The target is a DUF1292 domain-containing protein from Pedobacter: MADLKTEFSVEFEGETIPVIITEVENDDDSIFIVDIPGQENFEIFLSEDDMWVTNDEVTADEDLIFLIGDKFESLQP

The starting binder is an antibody Fv: VH: QVQLVQSGAEVKKPGASVKVSCKAFGYTFTDYAIHWVRQAPGQGLEWVGWILIYSGRTNYAQKFQGRVTMTRDTSISTAYMELSRLRSDDTAVYYCARYDFKYRRTDIWGQGTMVTVSS VL: DIQMTQSPSSVSASVGDRVTIACRASESIRNALNWYQQRPGKAPQLLIYAADNLQSGVPSRFSGSGSGTDFTLTINSLQPEDFATYYCQQIKNYPRTFGGGTKLEIK

The two are predicted to dock like this:
């Protein structure tokens, strides 16, 4: 099982935030690990309501988490 | 000029649905989100949810989950909010507002649409 | 949900006065707070975004301050057109939540 990395940036609060998402694939599921400055790595996933969310304790605003997930989706083949 | 223009007032019976439109002028519609906020008569502001225009992805306040649908048509720069199974306590002015993620501000508001739900 | 407590609920003041309006969040929201003015019968209008940034076209007599849980909107040299209701809104988390509003009456 190979980890896939996607690198991009998002515009948030007048700043350009570099983002790295590592997709850890397994048989049935993928785990998406987000790496952004000033925050320990955290997992994001799509909720039942089709929203990008995290269950981890983070300082990142929910707007930022949503933008990261949404941008990531737009970059997928 | 930059503006949001909403559809006209609606009078509905309980159990019906309403669809409010919000047409954008003077800016690149797909660069922003549209928030929907309502205000019952004599009351404060209540956030209903938002739609990110370029992707169509939505986020709804939990109390509206299952009753509200937000959509958009980018070919005519128009956002929509549909609220179903209307109740008398859904009577309110419904506002659309442009949200800028870059600066985290809701800078342009529509004029509001009065929705009255009565038997 | 993050609750926003706004005080006072109403205030009367004279033209030329300095008025302050407080907004407190139930948990830290950093600087993710916006202030709006709503004149009777009109849509809200943005005054301040990200706690202390003045929106384009808003008179410089308006200012915002605070971070974390405690925020203040200040109107210096109150003018007759400032008669309105003022709302704060947190934008850190979903759902977005507003304060209960402060009605400003000009004596």
């Amino acid at each position: 099982m190979a980890d896939l990395k996607t690198e991009f940036s998002v515009e948030f609060e007048g700043e350009t935030i570099p983002v790295i998402i590592t997709e850890v694939e397994n048989d049935d599921d993928s785990i998406f690990i987000v790496d952004i400055p000033g925050q320990e790595n955290f997992e994001i996933f799509l909720s039942e309501d089709d929203m990008w969310v995290t269950n981890d304790e983070v300082t990142a605003d929910e707007d930022l988490i949503f933008l990261i997930g949404d941008k990531f989706e737009s970059l997928q083949p | 000029q930059v503006q949001l223009v909403q559809s006209g007032a609606e009078v509905k019976k309980p159990g019906a649905s309403v669809k409010v439109s919000c047409k954008a002028f003077g800016y690149t519609f797909t660069d922003y989100a549209i928030h929907w906020v309502r205000q019952a008569p004599g009351q404060g502001l209540e956030w209903v949810g938002w739609i990110l225009i370029y992707s169509g992805r939505t986020n709804y306040a939990q109390k509206f989950q299952g009753r509200v649908t937000m959509t958009r048509d980018t070919s005519i720069s128009t956002a929509y909010m549909e609220l179903s199974r209307l109740r008398s306590d859904d009577t309110a002015v419904y506002y659309c507002a442009r949200y800028d993620f870059k600066y985290r501000r809701t800078d342009i508001w529509g004029q509001g649409t009065m929705v009255t739900v009565s038997s | 949900d993050i609750q926003m407590t706004q005080s006072p609920s109403s205030v009367s003041a004279s033209v030329g006065d300095r008025v302050t309006i407080a907004c407190r969040a139930s948990e830290s929201i950093r600087n993710a707070l916006n202030w709006y003015q709503q004149r009777p019968g009109k849509a809200p209008q943005l005054l301040i975004y990200a706690a202390d940034n003045l929106q384009s076209g808003v008179p410089s007599r308006f200012s915002g301050s605070g971070s974390g849980t405690d925020f203040t909107l200040t109107i210096n040299s109150l003018q007759p057109e400032d008669f309105a209701t003022y709302y704060c809104q947190q934008i850190k988390n979903y759902p977005r939540t507003f304060g209960g509003g402060t009605k400003l009456e000009i004596k």

Binder residues carry H: or L: for the heavy or light chain, numbered sequentially along each; target residues have no prefix. The site is strongly acidic. A helix presents E62, D63, D70 and E73 around hydrophobic F66 and L67, flanked by D61, the E11 to E15 stretch, and L46, D49, D50 and M51. All structures and binding effects here are computed, with nothing measured.

Each trial edits the parent, meaning the best design so far.

## Trial 1

H:N59->R with L:R30->I is predicted to be affinity-neutral. H:R59 adds a salt bridge to E62 and contact with F66, while L:I30 gives up bridges to E13 and D61. The effects may cancel, and the parent stays.

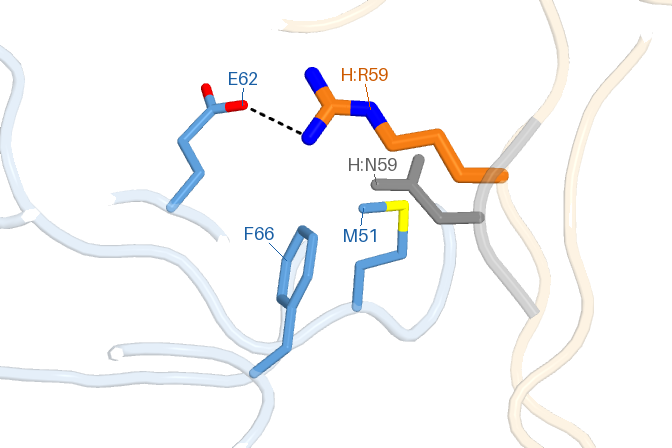
H:N59->R beside M51, E62 and F66, with the old side chain gray, the new orange and target residues blue. In every panel, a dashed line is a polar contact in that particular model; some don't hold up in repeat predictions, and the text doesn't count them.

## Trial 2

H:T58->L with L:Y94->V gives a large predicted gain in affinity. In CDR-L3, valine keeps the backbone hydrogen bond to E62 but drops tyrosine's packing against E62 and D63 and its hydrogen bond to D63. H:58 stays peripheral, while H:Y54 reaches S74 and H:R57 reaches L46. Perhaps shedding the ring lets the binder seat better. Both edits carry forward.

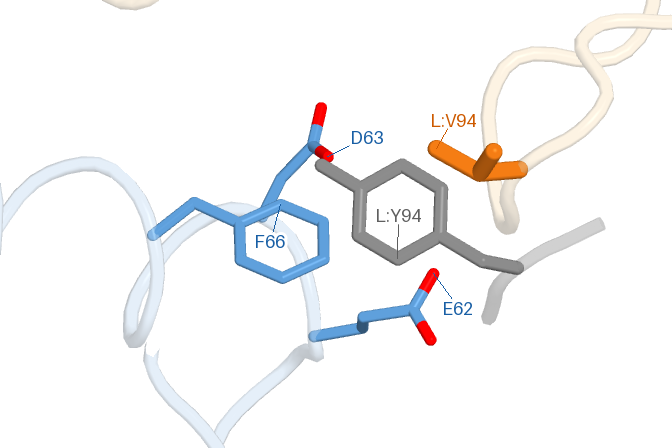
L:Y94->V beside E62, D63 and F66.

## Trial 3

Modelling H:R57->T with H:F101->L suggests much poorer binding. Threonine still bonds to the D50 backbone but loses arginine's salt bridges to D50 and E73. In CDR-H3, leucine keeps L67 and trades D63 for F66. The missing charge is a plausible cause, though either edit could contribute.

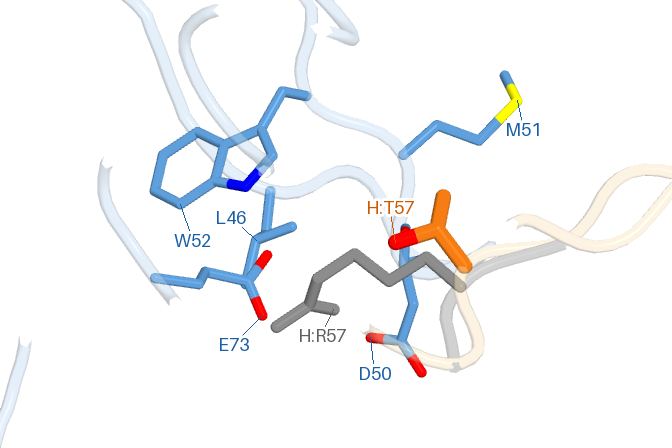
H:R57->T among L46, D50, M51 and E73.

## Trial 4

L:N31->K with L:V94->R is predicted to hurt binding badly. L:31 loses only a glancing contact with E13. L:R94 gains a salt bridge to E62 and lies against F66, while H:N59 leaves M51. The charge looks suitable, so arginine's bulk may be the problem.

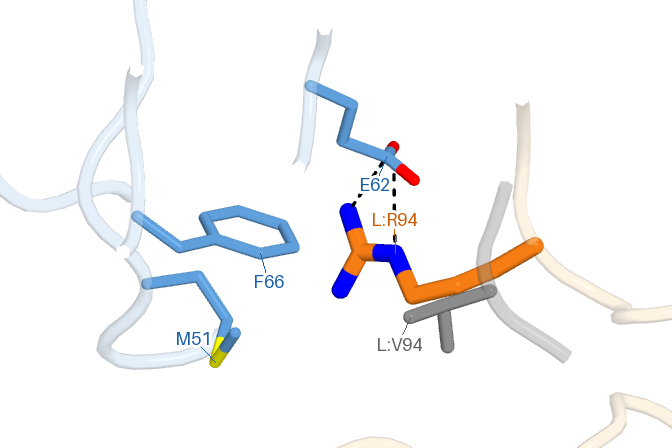
L:V94->R beside M51, E62 and F66.

## Trial 5

L:V94->Y alone is expected to make a far worse binder. Tyrosine regains its hydrogen bond to D63, but H:Y54 loses S74 and H:R57 loses L46. This reversal isolates valine's value and suggests that a large residue here shifts how the heavy chain sits.

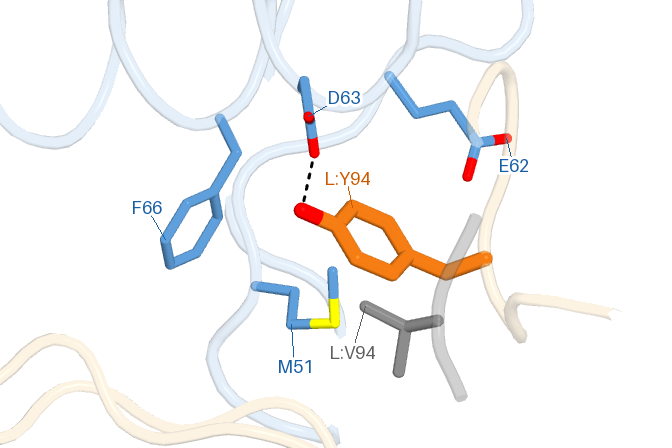
L:V94->Y among M51, E62, D63 and F66.

## Trial 6

H:Y99->P with L:N93->S is strongly affinity-reducing in the model. In the parent, these positions hydrogen-bond to D63 and E62, respectively. The variant cannot be placed reliably, so its contacts are unknown; proline may distort the base of CDR-H3.

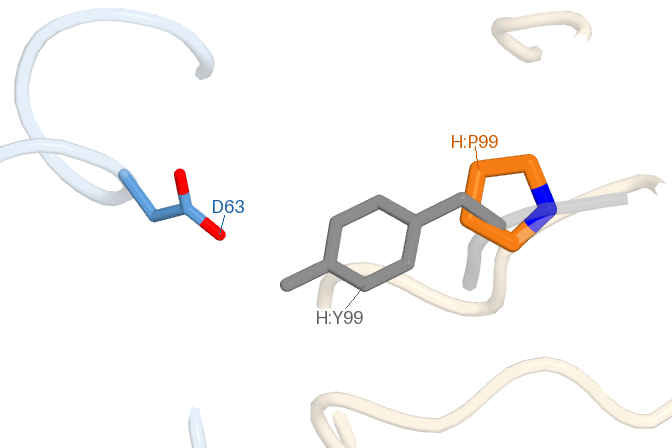
H:Y99->P near D63, with the variant overlaid on the parent's pose.

## Trial 7

H:L52->I with L:V94->M brings a large computed loss in affinity. The parent's H:L52 rests against D70, and L:V94 makes its backbone bond to E62. No trustworthy complex emerges. Methionine would fit the pattern of excess bulk at L:94, but isoleucine's branching could also matter.

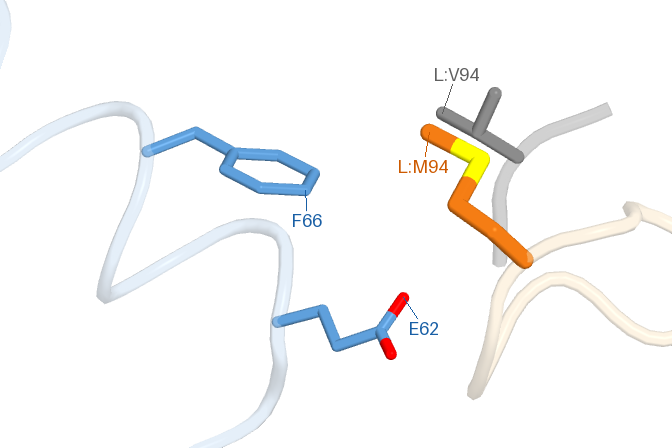
L:V94->M beside E62 and F66.

## Trial 8

Predictions for H:F101->Y with L:R96->M point to much poorer binding. Methionine cannot make L:R96's salt bridge to D63, and tyrosine adds a hydroxyl to a ring lying against D63 and L67. Either could be costly, but the variant's docking is too uncertain to tell.

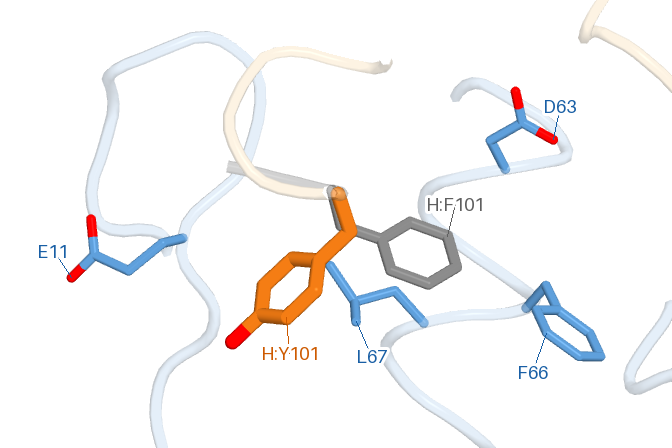
H:F101->Y among E11, D63, F66 and L67.

## Trial 9

H:Y54->E with H:Y99->F sharply hurts predicted binding. H:54 loses its packing against E73 and S74, and H:99 loses the hydroxyl that bonds to D63. Glutamate is probably repelled by the acidic helix, although this pair does not separate the effects.

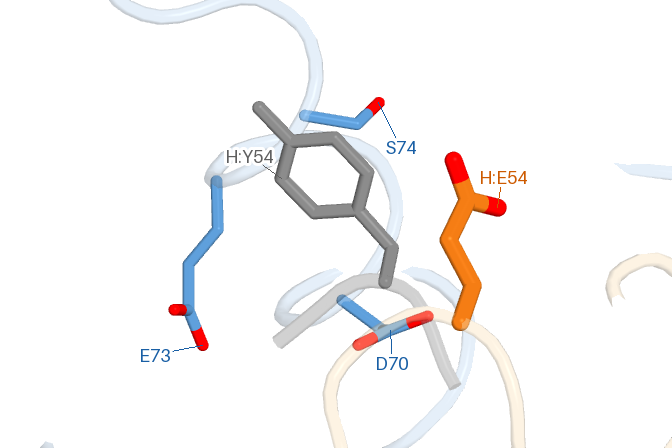
H:Y54->E near D70, E73 and S74.

## Trial 10

H:K102->Y with L:N93->H is expected to make a better binder. H:Y102 keeps the contact with E11 and the backbone pairing with E13 and G14, adding packing and another hydrogen bond at G14. Neighboring H:F101 gains F12 and a backbone bond to E13, while L:H93 preserves the hydrogen bond to E62. Glycine's exposed backbone may suit a flat ring. Both edits join the parent.

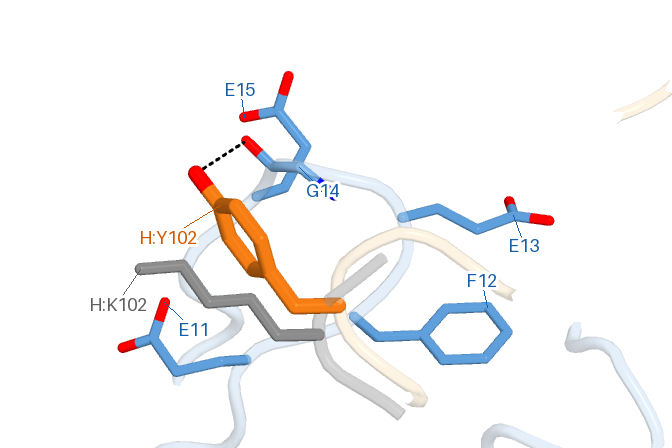
H:K102->Y along E11, F12, E13, G14 and E15.

## Trial 11

H:R57->E is predicted to be strongly affinity-reducing. The parent's arginine lies against L46, bonds to the D50 backbone and pairs with E73. The variant has no dependable binding geometry, but repulsion from D50 and E73 is a likely explanation.

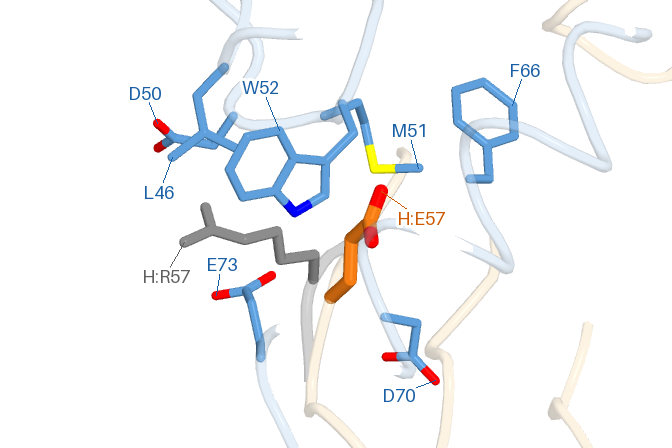
H:R57->E near L46, D50, D70 and E73, overlaid on the parent's pose.

## Trial 12

H:L52->F with H:Y54->F shows essentially no change in computed affinity. H:F52 sits more firmly against F66 and D70, and H:F54 keeps S74. However, H:S55 loses its backbone bond to D70, and H:F101 loses its contacts with F12 and E13, possibly offsetting the added packing. Neither edit is kept.

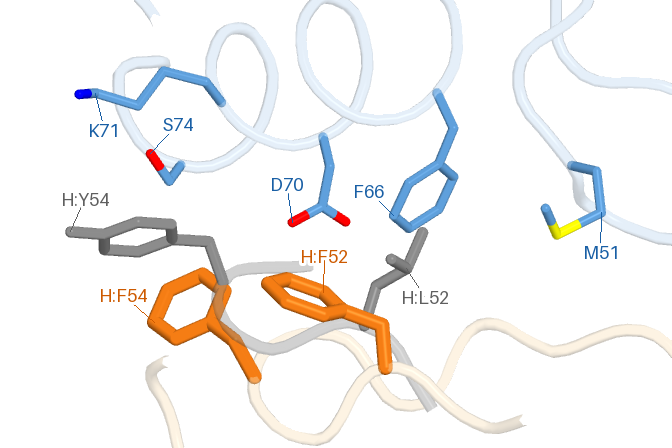
H:Y54->F and H:L52->F near F66, D70, K71 and S74.

## Trial 13

Modelling H:Y102->V with H:R104->Y suggests far poorer binding. The pair removes both the ring over G14 and an arginine that bridges E13, D61 and D63. No reliable complex results. Leaving that acidic cluster without its arginine seems costly, though valine may share the blame.

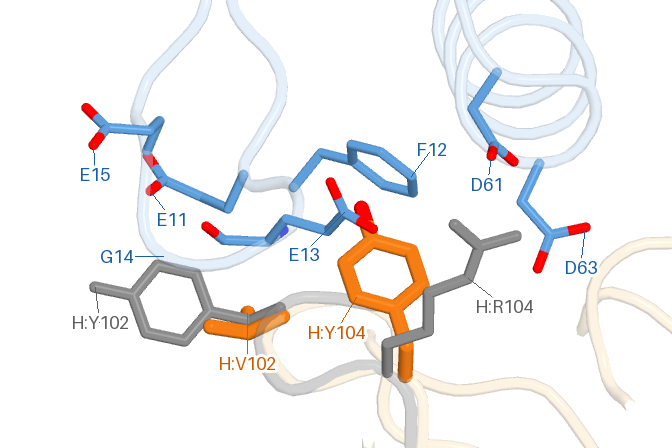
H:R104->Y and H:Y102->V near E13, G14, D61 and D63, overlaid on the parent's pose.

## Trial 14

H:Y102->S is predicted to hurt binding. Serine bonds to the E11 backbone and retains the pairing with E13, but the G14 contacts disappear, as do H:F101's with F12 and E13. This single edit supports a role for tyrosine in holding CDR-H3 against this stretch.

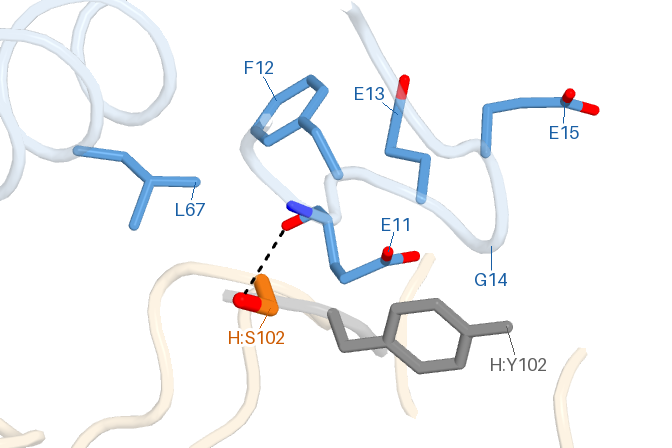
H:Y102->S beside E11, F12, E13 and G14.

## Trial 15

H:Y54->F with H:Y99->N is expected to be roughly neutral. H:F54 lies against E73 and S74, H:N99 makes no stable contact, and L:H93 loses its bond to E62. The bond from H:Y99 to D63 thus looks dispensable here, making glutamate the likelier culprit in trial 9. The parent stays.

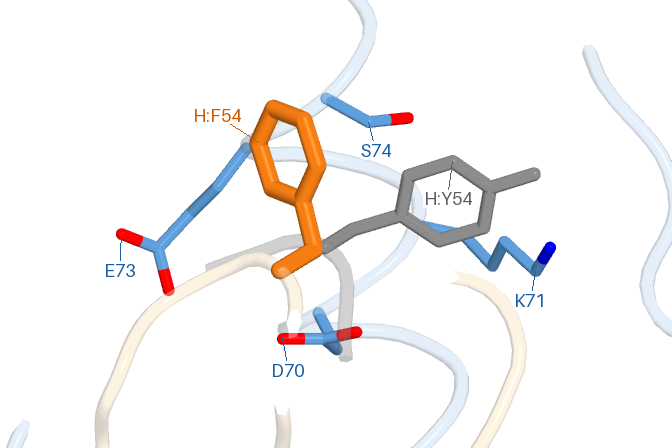
H:Y54->F beside D70, K71, E73 and S74.

## Trial 16

H:L58->A is affinity-enhancing in the model and is kept. Leucine only grazes D49 and M51, and alanine only grazes D49 and D50, so these contacts do not explain the gain.

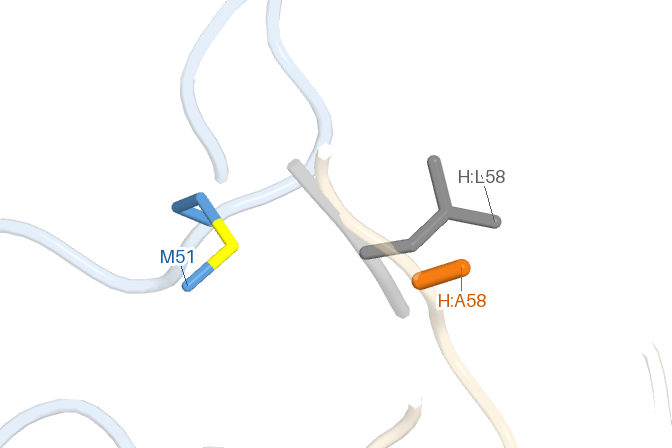
H:L58->A near M51.

## The resulting design

The best design overall is: VH: QVQLVQSGAEVKKPGASVKVSCKAFGYTFTDYAIHWVRQAPGQGLEWVGWILIYSGRANYAQKFQGRVTMTRDTSISTAYMELSRLRSDDTAVYYCARYDFYYRRTDIWGQGTMVTVSS VL: DIQMTQSPSSVSASVGDRVTIACRASESIRNALNWYQQRPGKAPQLLIYAADNLQSGVPSRFSGSGSGTDFTLTINSLQPEDFATYYCQQIKHVPRTFGGGTKLEIK

It carries H:T58->A, H:K102->Y, L:N93->H and L:Y94->V. It is predicted to bind far better than the start, with a confidently modelled interface.

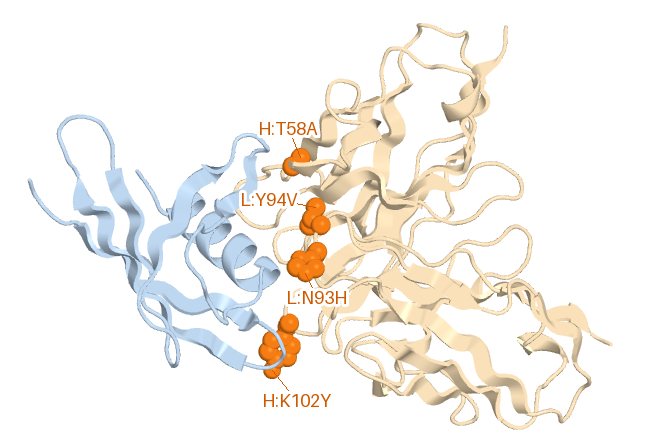
The whole final complex, with the target pale blue, the binder pale orange and side chains changed from the start as orange spheres.

The predictions favor well-placed positive charges: H:R57 against D50 and E73, H:R104 against E13, D61 and D63, and L:R96 against D63, supported by L:R30 and L:K92 near D61. Of these, only H:R57 is tested alone.

They also favor aromatic packing, with H:W50 on M51 and F66, H:F101 on F12 and L67, H:Y102 over E11 and G14, and tyrosine or phenylalanine at H:54 along the helix. Small residues do best at L:94 (valine) and H:58 (alanine).

The predictions argue against acidic residues at H:57 and probably H:54, serine at H:102, and possibly proline at H:99. They also disfavor bulky side chains at L:94, even ones that add a hydrogen bond or salt bridge.